# Substitutions in a minibinder against SH3 domain-binding glutamic acid-rich-like protein

The target is SH3 domain-binding glutamic acid-rich-like protein.

Target sequence: MVIKVFIASSSGSTAIKKQQQDIMGFLTVNKIDFEECDIVTSEDNRKWMREHVPEDFRPTTGVPLPPQIFNEEHYCGNYEAFFDAREEHAVYAFLGLTAPPGSKEAEALTRREQQ

Starting binder sequence: RKDRRRRRRRRFEEQLLKILDFMSSVLEDIKEKLENNEDLDEKLLESFRSFLEEAYDDLFKRVGSDDVDELNKEMVEPVEEMIIELLEKIKRRR

Computed backbone of the complex, before any changes:
């Protein structure tokens, strides 16, 4: 499985830049392999992202903005969805991956099973 | 509260501001690369041109929305002018 993060590497926007860094930093620290897909330097990446973000997740303006996260062709979500998943210790489930033993997500799952 | 139109307009304006912030930041980076590098790859230049044309079309569609007031149009015009300027810079390289 390959996690793909669609980004604008040249973005000077502090909000989008921080969001991209937060996602990629998390993936790097947790040793989750991912591919950066730049939508400014690659027309193919830009068109692919626009075609694959589900219509229910597109903004009213119709143009999804980076960052957008996929597992292969399966849409995981945008930054807000990632942030929410992280707060719930559910990032691996959000990415369609199995949580490592001893992780906070594995511990959270054990707590829910025990109540 | 008031009505659906007020809420839709506020959401649209928030999304428009995010798009303008994003586009402005990318346009500044493209401008810097065009001004500082004589030997940019042709594939990269074509990607910049394609991005700029798409961005212009995106903004043109939004300016025509009922939810955009005259003040919001004033925010969009400088970005549109910069897009046109950068497209001319790319054209002059060829």
């Amino acid at each position: 499985m390959v996690i793909k993060v669609f980004i604008a590497s040249s973005s000077g926007s502090t909000a989008i830049k921080k969001q991209q860094q937060d996602i990629m930093g998390f993936l790097t620290v947790n040793k989750i392999d991912f591919e950066e897909c730049d939508i400014v330097t690659s027309e193919d990446n830009r068109k692919w992202m626009r075609e694959h973000v589900p219509e229910d997740f597109r903004p009213t303006t119709g143009v999804p903005l980076p960052p957008q996260i996929f597992n292969e062709e399966h849409y995981c979500g945008n930054y807000e969805a990632f942030f929410d998943a992280r707060e719930e210790h559910a990032v691996y489930a959000f990415l369609g991956l199995t949580a490592p033993p001893g992780s906070k997500e594995a511990e959270a799952l054990t707590r829910r099973e025990q109540q | 509260r008031k009505d659906r139109r007020r809420r839709r307009r506020r959401r649209f304006e928030e999304q428009l501001l995010k798009i303008l912030d994003f586009m402005s930041s990318v346009l500044e980076d493209i401008k810097e690369k065009l001004e500082n590098n004589e030997d940019l790859d042709e594939k990269l230049l074509e990607s910049f041109r394609s991005f700029l044309e798409e961005a212009y079309d995106d903004l043109f569609k939004r300016v025509g929305s009922d939810d955009v007031d005259e003040l919001n149009k004033e925010m969009v015009e400088p970005v549109e002018e910069m897009i046109i300027e950068l497209l001319e810079k790319i054209k002059r390289r060829r």

All structures and binding changes here come from a computer model's assessment of each mutant's interface, and none is measured.

## I to L at position 30

Q: Binder I30, in helix 1, rests against target V40. What happens when it becomes leucine?

A: The predicted effect is strongly negative, so the starting design remains the parent sequence, the best so far and the basis for the next mutant. The model cannot place this mutant reliably on the target. Both side chains are hydrophobic and equal in size, so isoleucine's branching may matter for the fit against V40 or within the binder.

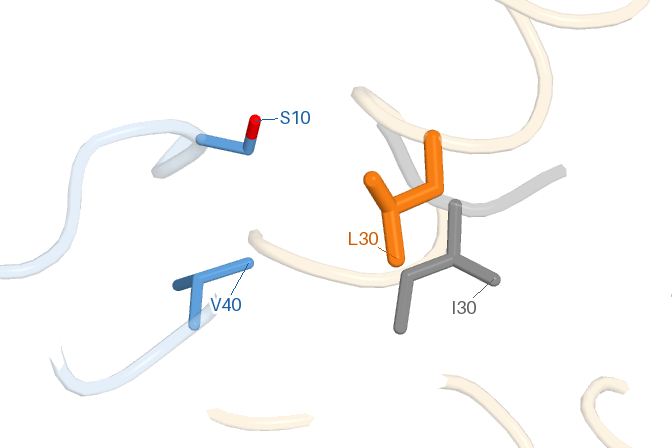
I to L at position 30 near target S10 and V40, with the old side chain gray, the new one orange and target residues blue. Dashes in these pictures mark polar contacts in a single prediction; the text counts only contacts that most of the models share.

## E to R at position 54

Q: Binder E54, in helix 2, forms salt bridges with target R46 and R50. How does arginine fare here?

A: It has a strongly negative predicted effect and is dropped. No dependable bound arrangement emerges, probably because the substitution removes both salt bridges and sets a positive charge beside two target arginines.

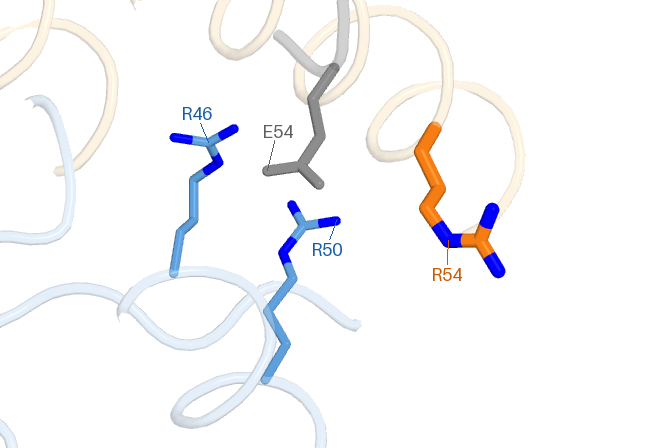
E to R at position 54, overlaid on the parent's pose, with target R46 and R50.

## L to K at position 16, S to V at position 50, F to L at position 51

Q: Binder L16, in helix 1, grazes target T61. In binder helix 2, S50 meets target E43 and hydrogen bonds to target R46, while F51 lies against target V40 and R46. What do these three substitutions do?

A: Together their predicted effect is strongly negative, and the parent sequence stands. The complex is too uncertain to read. Losing a hydroxyl and an aromatic ring near target R46 could be costly, but no single substitution can be blamed.

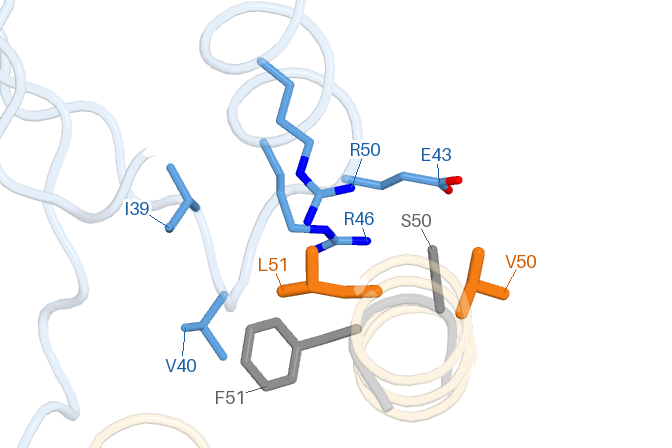
F to L at position 51 and S to V at position 50, overlaid on the parent's pose, with target I39, V40, E43, R46 and R50.

## D to R at position 58

Q: Binder D58, in helix 2, makes a salt bridge with target R50 and touches target V63. What follows from substituting arginine?

A: The predicted effect is negative and large, so D58 stays. The model settles on no reliable placement, plausibly because attraction to target R50 turns into repulsion.

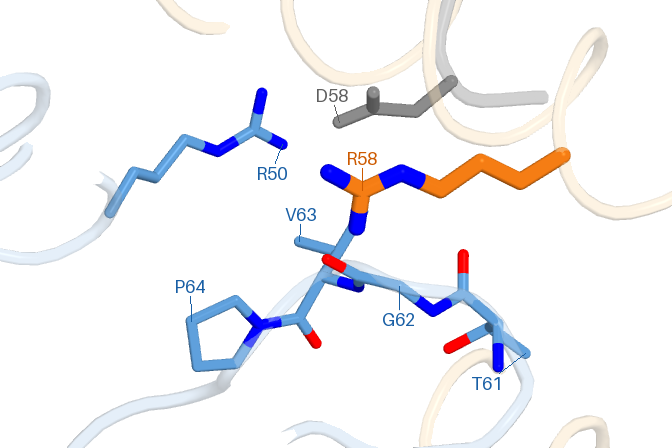
D to R at position 58, overlaid on the parent's pose, with target R50 and T61 through P64.

## K to F at position 18

Q: Binder K18, in helix 1, only brushes target L65. What does phenylalanine change?

A: The predicted effect is positive, and this mutant becomes the parent sequence. F18 nestles against target A15, I16 and L65, a nonpolar patch that likely suits an aromatic ring better than a charged lysine. Elsewhere, binder S47 and F48 gain packing with target S42 and T41, respectively, while binder I19 and R62 ease away from target L65 and T61.

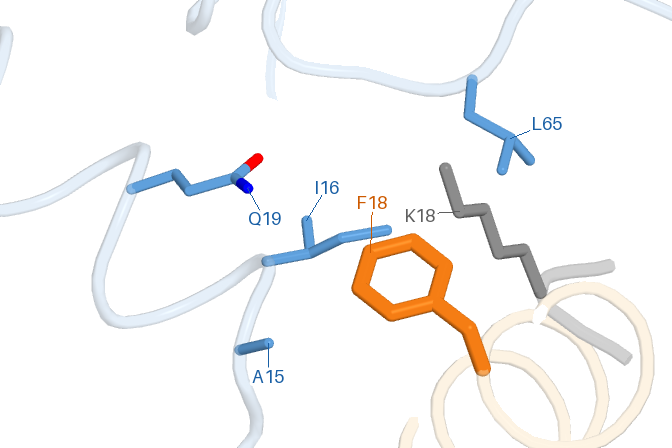
K to F at position 18, with target A15, I16, Q19 and L65.

## S to Y at position 25

Q: Binder S25, in helix 1, hydrogen bonds to target S10 and the backbone of target S11. How does tyrosine compare?

A: Its predicted effect is negative, and serine is kept. Y25 lies against target G12 and T14 but makes neither hydrogen bond. Its hydroxyl probably reaches too far out to replace serine's.

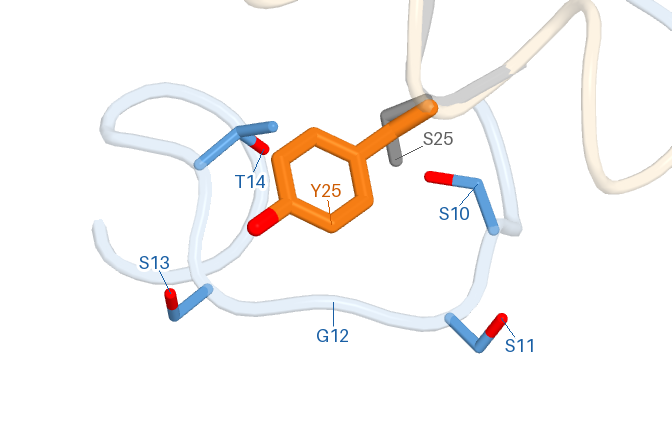
S to Y at position 25, with target S10 through T14.

## Q to D at position 15

Q: Binder Q15, in helix 1, has no persistent target contact in the parent sequence. What does aspartate do there?

A: The predicted effect is about neutral, and the substitution is not adopted. D15 also lacks a steady partner, which may explain the indifference. Binder S25 gains a hydrogen bond to the backbone of target G12, while binder F48 loses its packing with target T41.

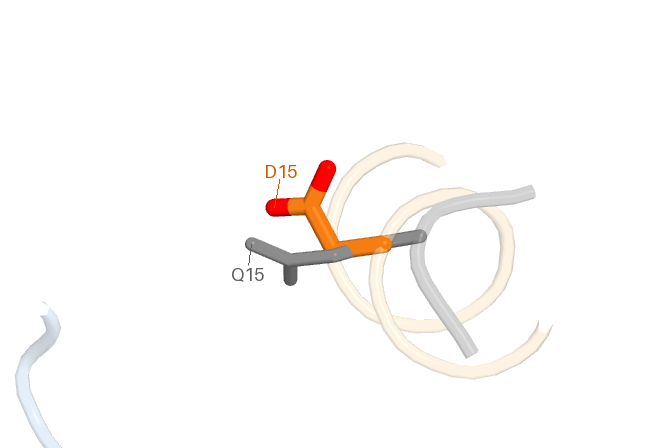
Q to D at position 15, with no target residue near enough to draw.

## S to A at position 47, S to N at position 50, V to I at position 76

Q: Binder S47, in helix 2, hydrogen bonds to the target backbone from V40 to E43, and both it and binder S50 hydrogen bond to target R46. Binder V76, in helix 3, has no lasting target contact. What is the result of changing all three?

A: The predicted effect is strongly negative, and none is carried forward. The binder's placement becomes unreliable. Disturbed hydrogen bonding around target R46 is a possible cause, though this mutant cannot separate the substitutions.

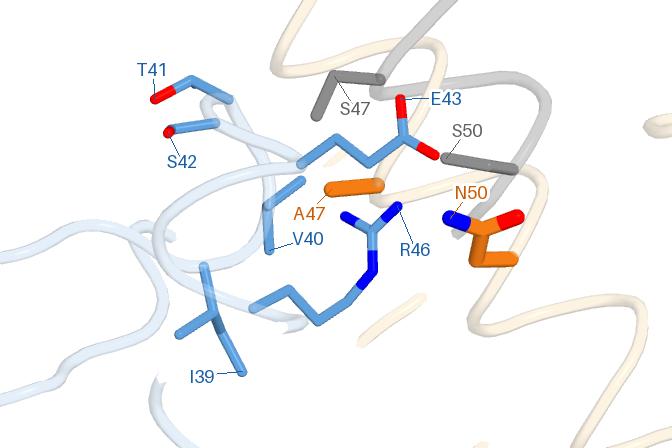
S to A at position 47 and S to N at position 50, overlaid on the parent's pose, with target I39 through E43 and R46.

## I to L at position 19, E to D at position 54, R to H at position 62

Q: Binder I19, in helix 1, skims target L65. In binder helix 2, E54 pairs with target R46 and R50, and R62 lightly touches target T61 and G62. How does this combination fare?

A: Its predicted effect is positive, and all three substitutions enter the parent sequence. L19 packs against target T61 and V63, D54 keeps only the salt bridge to target R46, and H62 rests on target T61 and hydrogen bonds to its backbone. Binder F12 and Q15 gain packing along target P59 to T61, although binder I30 loses its packing with target V40 and binder S47 gives up some hydrogen bonds. A closer fit to the target loop around T61 may explain the gain, but the credit belongs to the set.

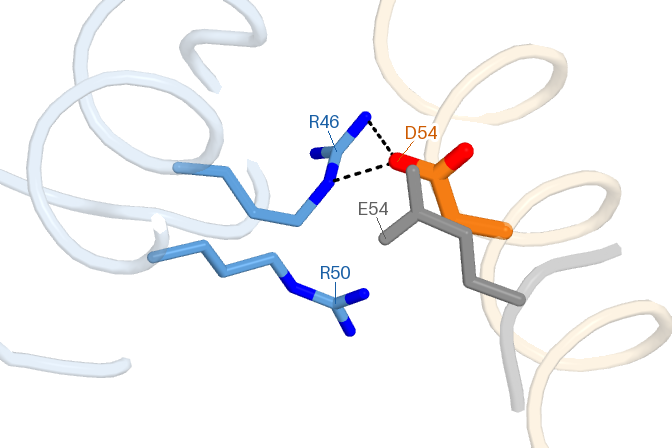
E to D at position 54, with target R46 and R50.

## R to K at position 11, D to Q at position 58, F to E at position 60

Q: Binder R11, in helix 1, grazes target T60. Binder D58 pairs with target R50 and touches target V63, while its helix neighbor F60 has no steady target contact. What do these substitutions bring?

A: They bring a negative predicted effect and are discarded. Neither K11 nor E60 holds a target contact, and Q58 loses the salt bridge and only brushes target V63. Binder D54 picks up target R50, but binder F12 and L19 lose packing on the target loop. The lost charge at position 58 may contribute, as may removing F60 from the binder's fold.

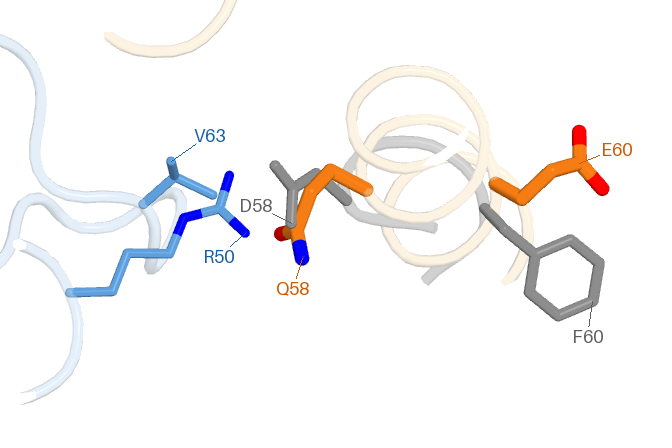
D to Q at position 58 and F to E at position 60, with target R50 and V63.

## L to A at position 16, D to G at position 29, L to G at position 86

Q: In binder helix 1, L16 skims target T61 and D29 sits against target S10. Binder L86, in helix 3, makes no persistent target contact. What happens when all three shrink?

A: The predicted effect is negative, leaving the parent sequence unchanged. A16 still skims T61, G29 scarcely reaches S10, and G86 has no target partner. Binder I30 regains target V40, while binder F12 loses target T61. The glycines may destabilize their helices, which contacts alone cannot show.

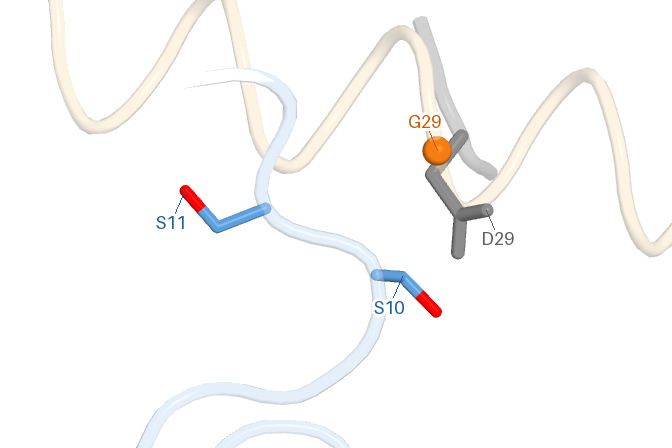
D to G at position 29, with target S10 and S11.

## S to A at position 47

Q: Binder S47 now lies against target T41 and hydrogen bonds to its backbone. What does alanine do on its own?

A: The predicted effect is roughly neutral, and S47 stays. A47 keeps the packing without the hydrogen bond, so a small side chain seems sufficient. This shifts suspicion in the earlier mutant containing A47 toward binder N50 or I76, although the parent sequence has since changed.

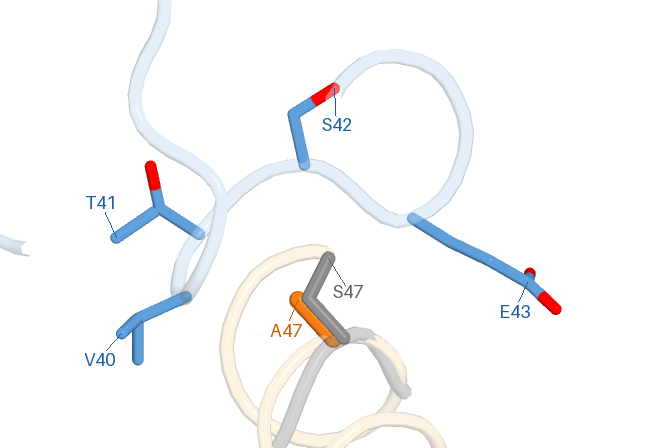
S to A at position 47, with target V40 through E43.

## L to P at position 16, L to H at position 19, D to E at position 21

Q: In binder helix 1, L16 brushes target T61, L19 packs against target T61 and V63, and D21 hydrogen bonds to target S13. How does the mutant compare?

A: The predicted effect is negative, and it is set aside. P16 has no steady contact, H19 meets target V63 and L65, and E21 only grazes target S13. Binder F12 and Q15 lose their packing along target P59 to T61. Proline may distort the helix, though the other substitutions could also contribute.

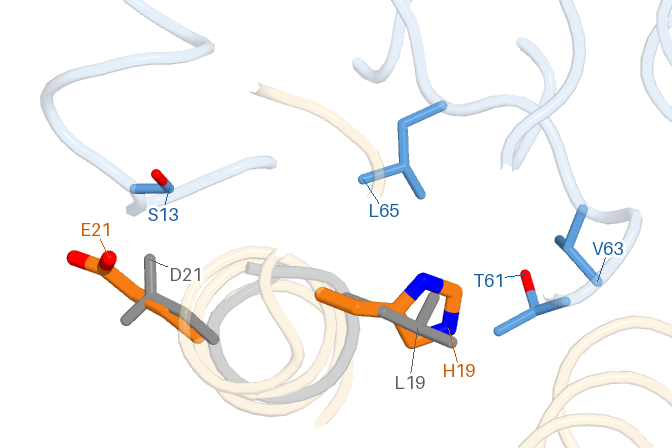
L to H at position 19 and D to E at position 21, with target S13, T61, V63 and L65.

## R to Y at position 8, L to A at position 16, D to Q at position 58

Q: Binder R8, in helix 1, has no lasting target contact, binder L16 skims target T61, and binder D58 engages target R50 and V63. What is the net effect of these substitutions?

A: It is predicted to be negative, so the parent sequence holds. Y8 gains packing on target T60, and A16 still skims T61. Q58 keeps V63 but loses the salt bridge to R50, which pairs with binder D54 instead. The loss at position 58 may outweigh the added contacts.

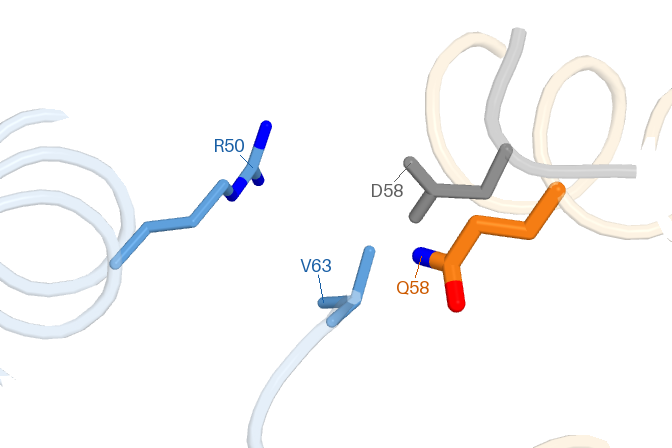
D to Q at position 58, with target R50 and V63.

## D to Q at position 58

Q: Binder D58 pairs with target R50 and rests on target V63. What happens when glutamine is the only substitution?

A: Alone, it has a negative predicted effect, and D58 is retained. Q58 still touches V63, but the salt bridge is gone and binder L19 loses its packing with target T61 and V63. Binder D54 again takes up R50, apparently without compensating. Together with the arginine mutant, this suggests that negative charge matters at position 58.

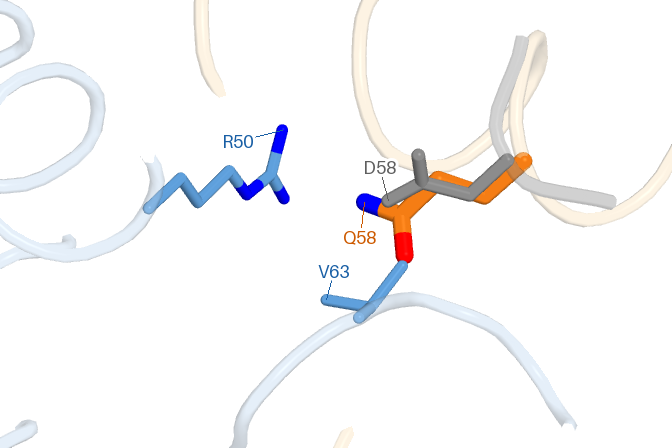
D to Q at position 58, beside target R50 and V63.

## L to H at position 16

Q: Binder L16 makes only glancing contact with target T61. How does histidine do?

A: The predicted effect is negative, so leucine remains. H16 packs against T61, while binder F12 loses its packing there. Histidine may displace a more useful contact, or suit the binder's own packing less well.

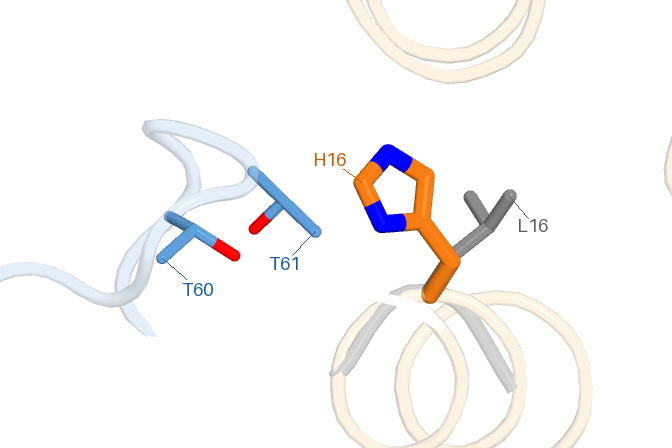
L to H at position 16, with target T60 and T61.

## The resulting design and what the predictions favor

The best design overall carries K to F at position 18, I to L at position 19, E to D at position 54 and R to H at position 62. Its interface is confidently modelled, and it is predicted to bind better than the start.

Final binder sequence: RKDRRRRRRRRFEEQLLFLLDFMSSVLEDIKEKLENNEDLDEKLLESFRSFLEDAYDDLFKHVGSDDVDELNKEMVEPVEEMIIELLEKIKRRR

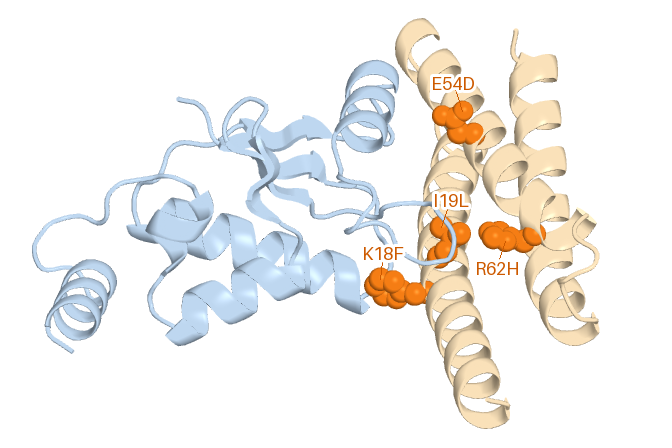
The final complex, with the target pale blue, the binder pale orange and side chains that differ from the start as orange spheres.

On binder helix 1, the predictions favor an aromatic ring at position 18, joining F22 against target I16 and L65. This is the only gain traced to a single substitution. Small, polar S25 is preferred over tyrosine beside the target loop from S10 to S13. Binder F12, Q15 and L19, with H62 from helix 2, hold the target loop around T61.

On binder helix 2, they favor acidic side chains at positions 54 and 58, facing target R46 and R50. Nonpolar binder F48 and F51 join V26 around target V40, and binder S50 hydrogen bonds to target E43 and R46, although S50 and F51 are changed only in combinations. Position 47 accepts serine or alanine.

The predictions argue against arginine at binder position 54 or 58, glutamine at 58, leucine at 30 and histidine at 16, and less directly against glycine or proline within the helices. They tend not to favor new packing that costs an existing hydrogen bond, salt bridge or aromatic contact.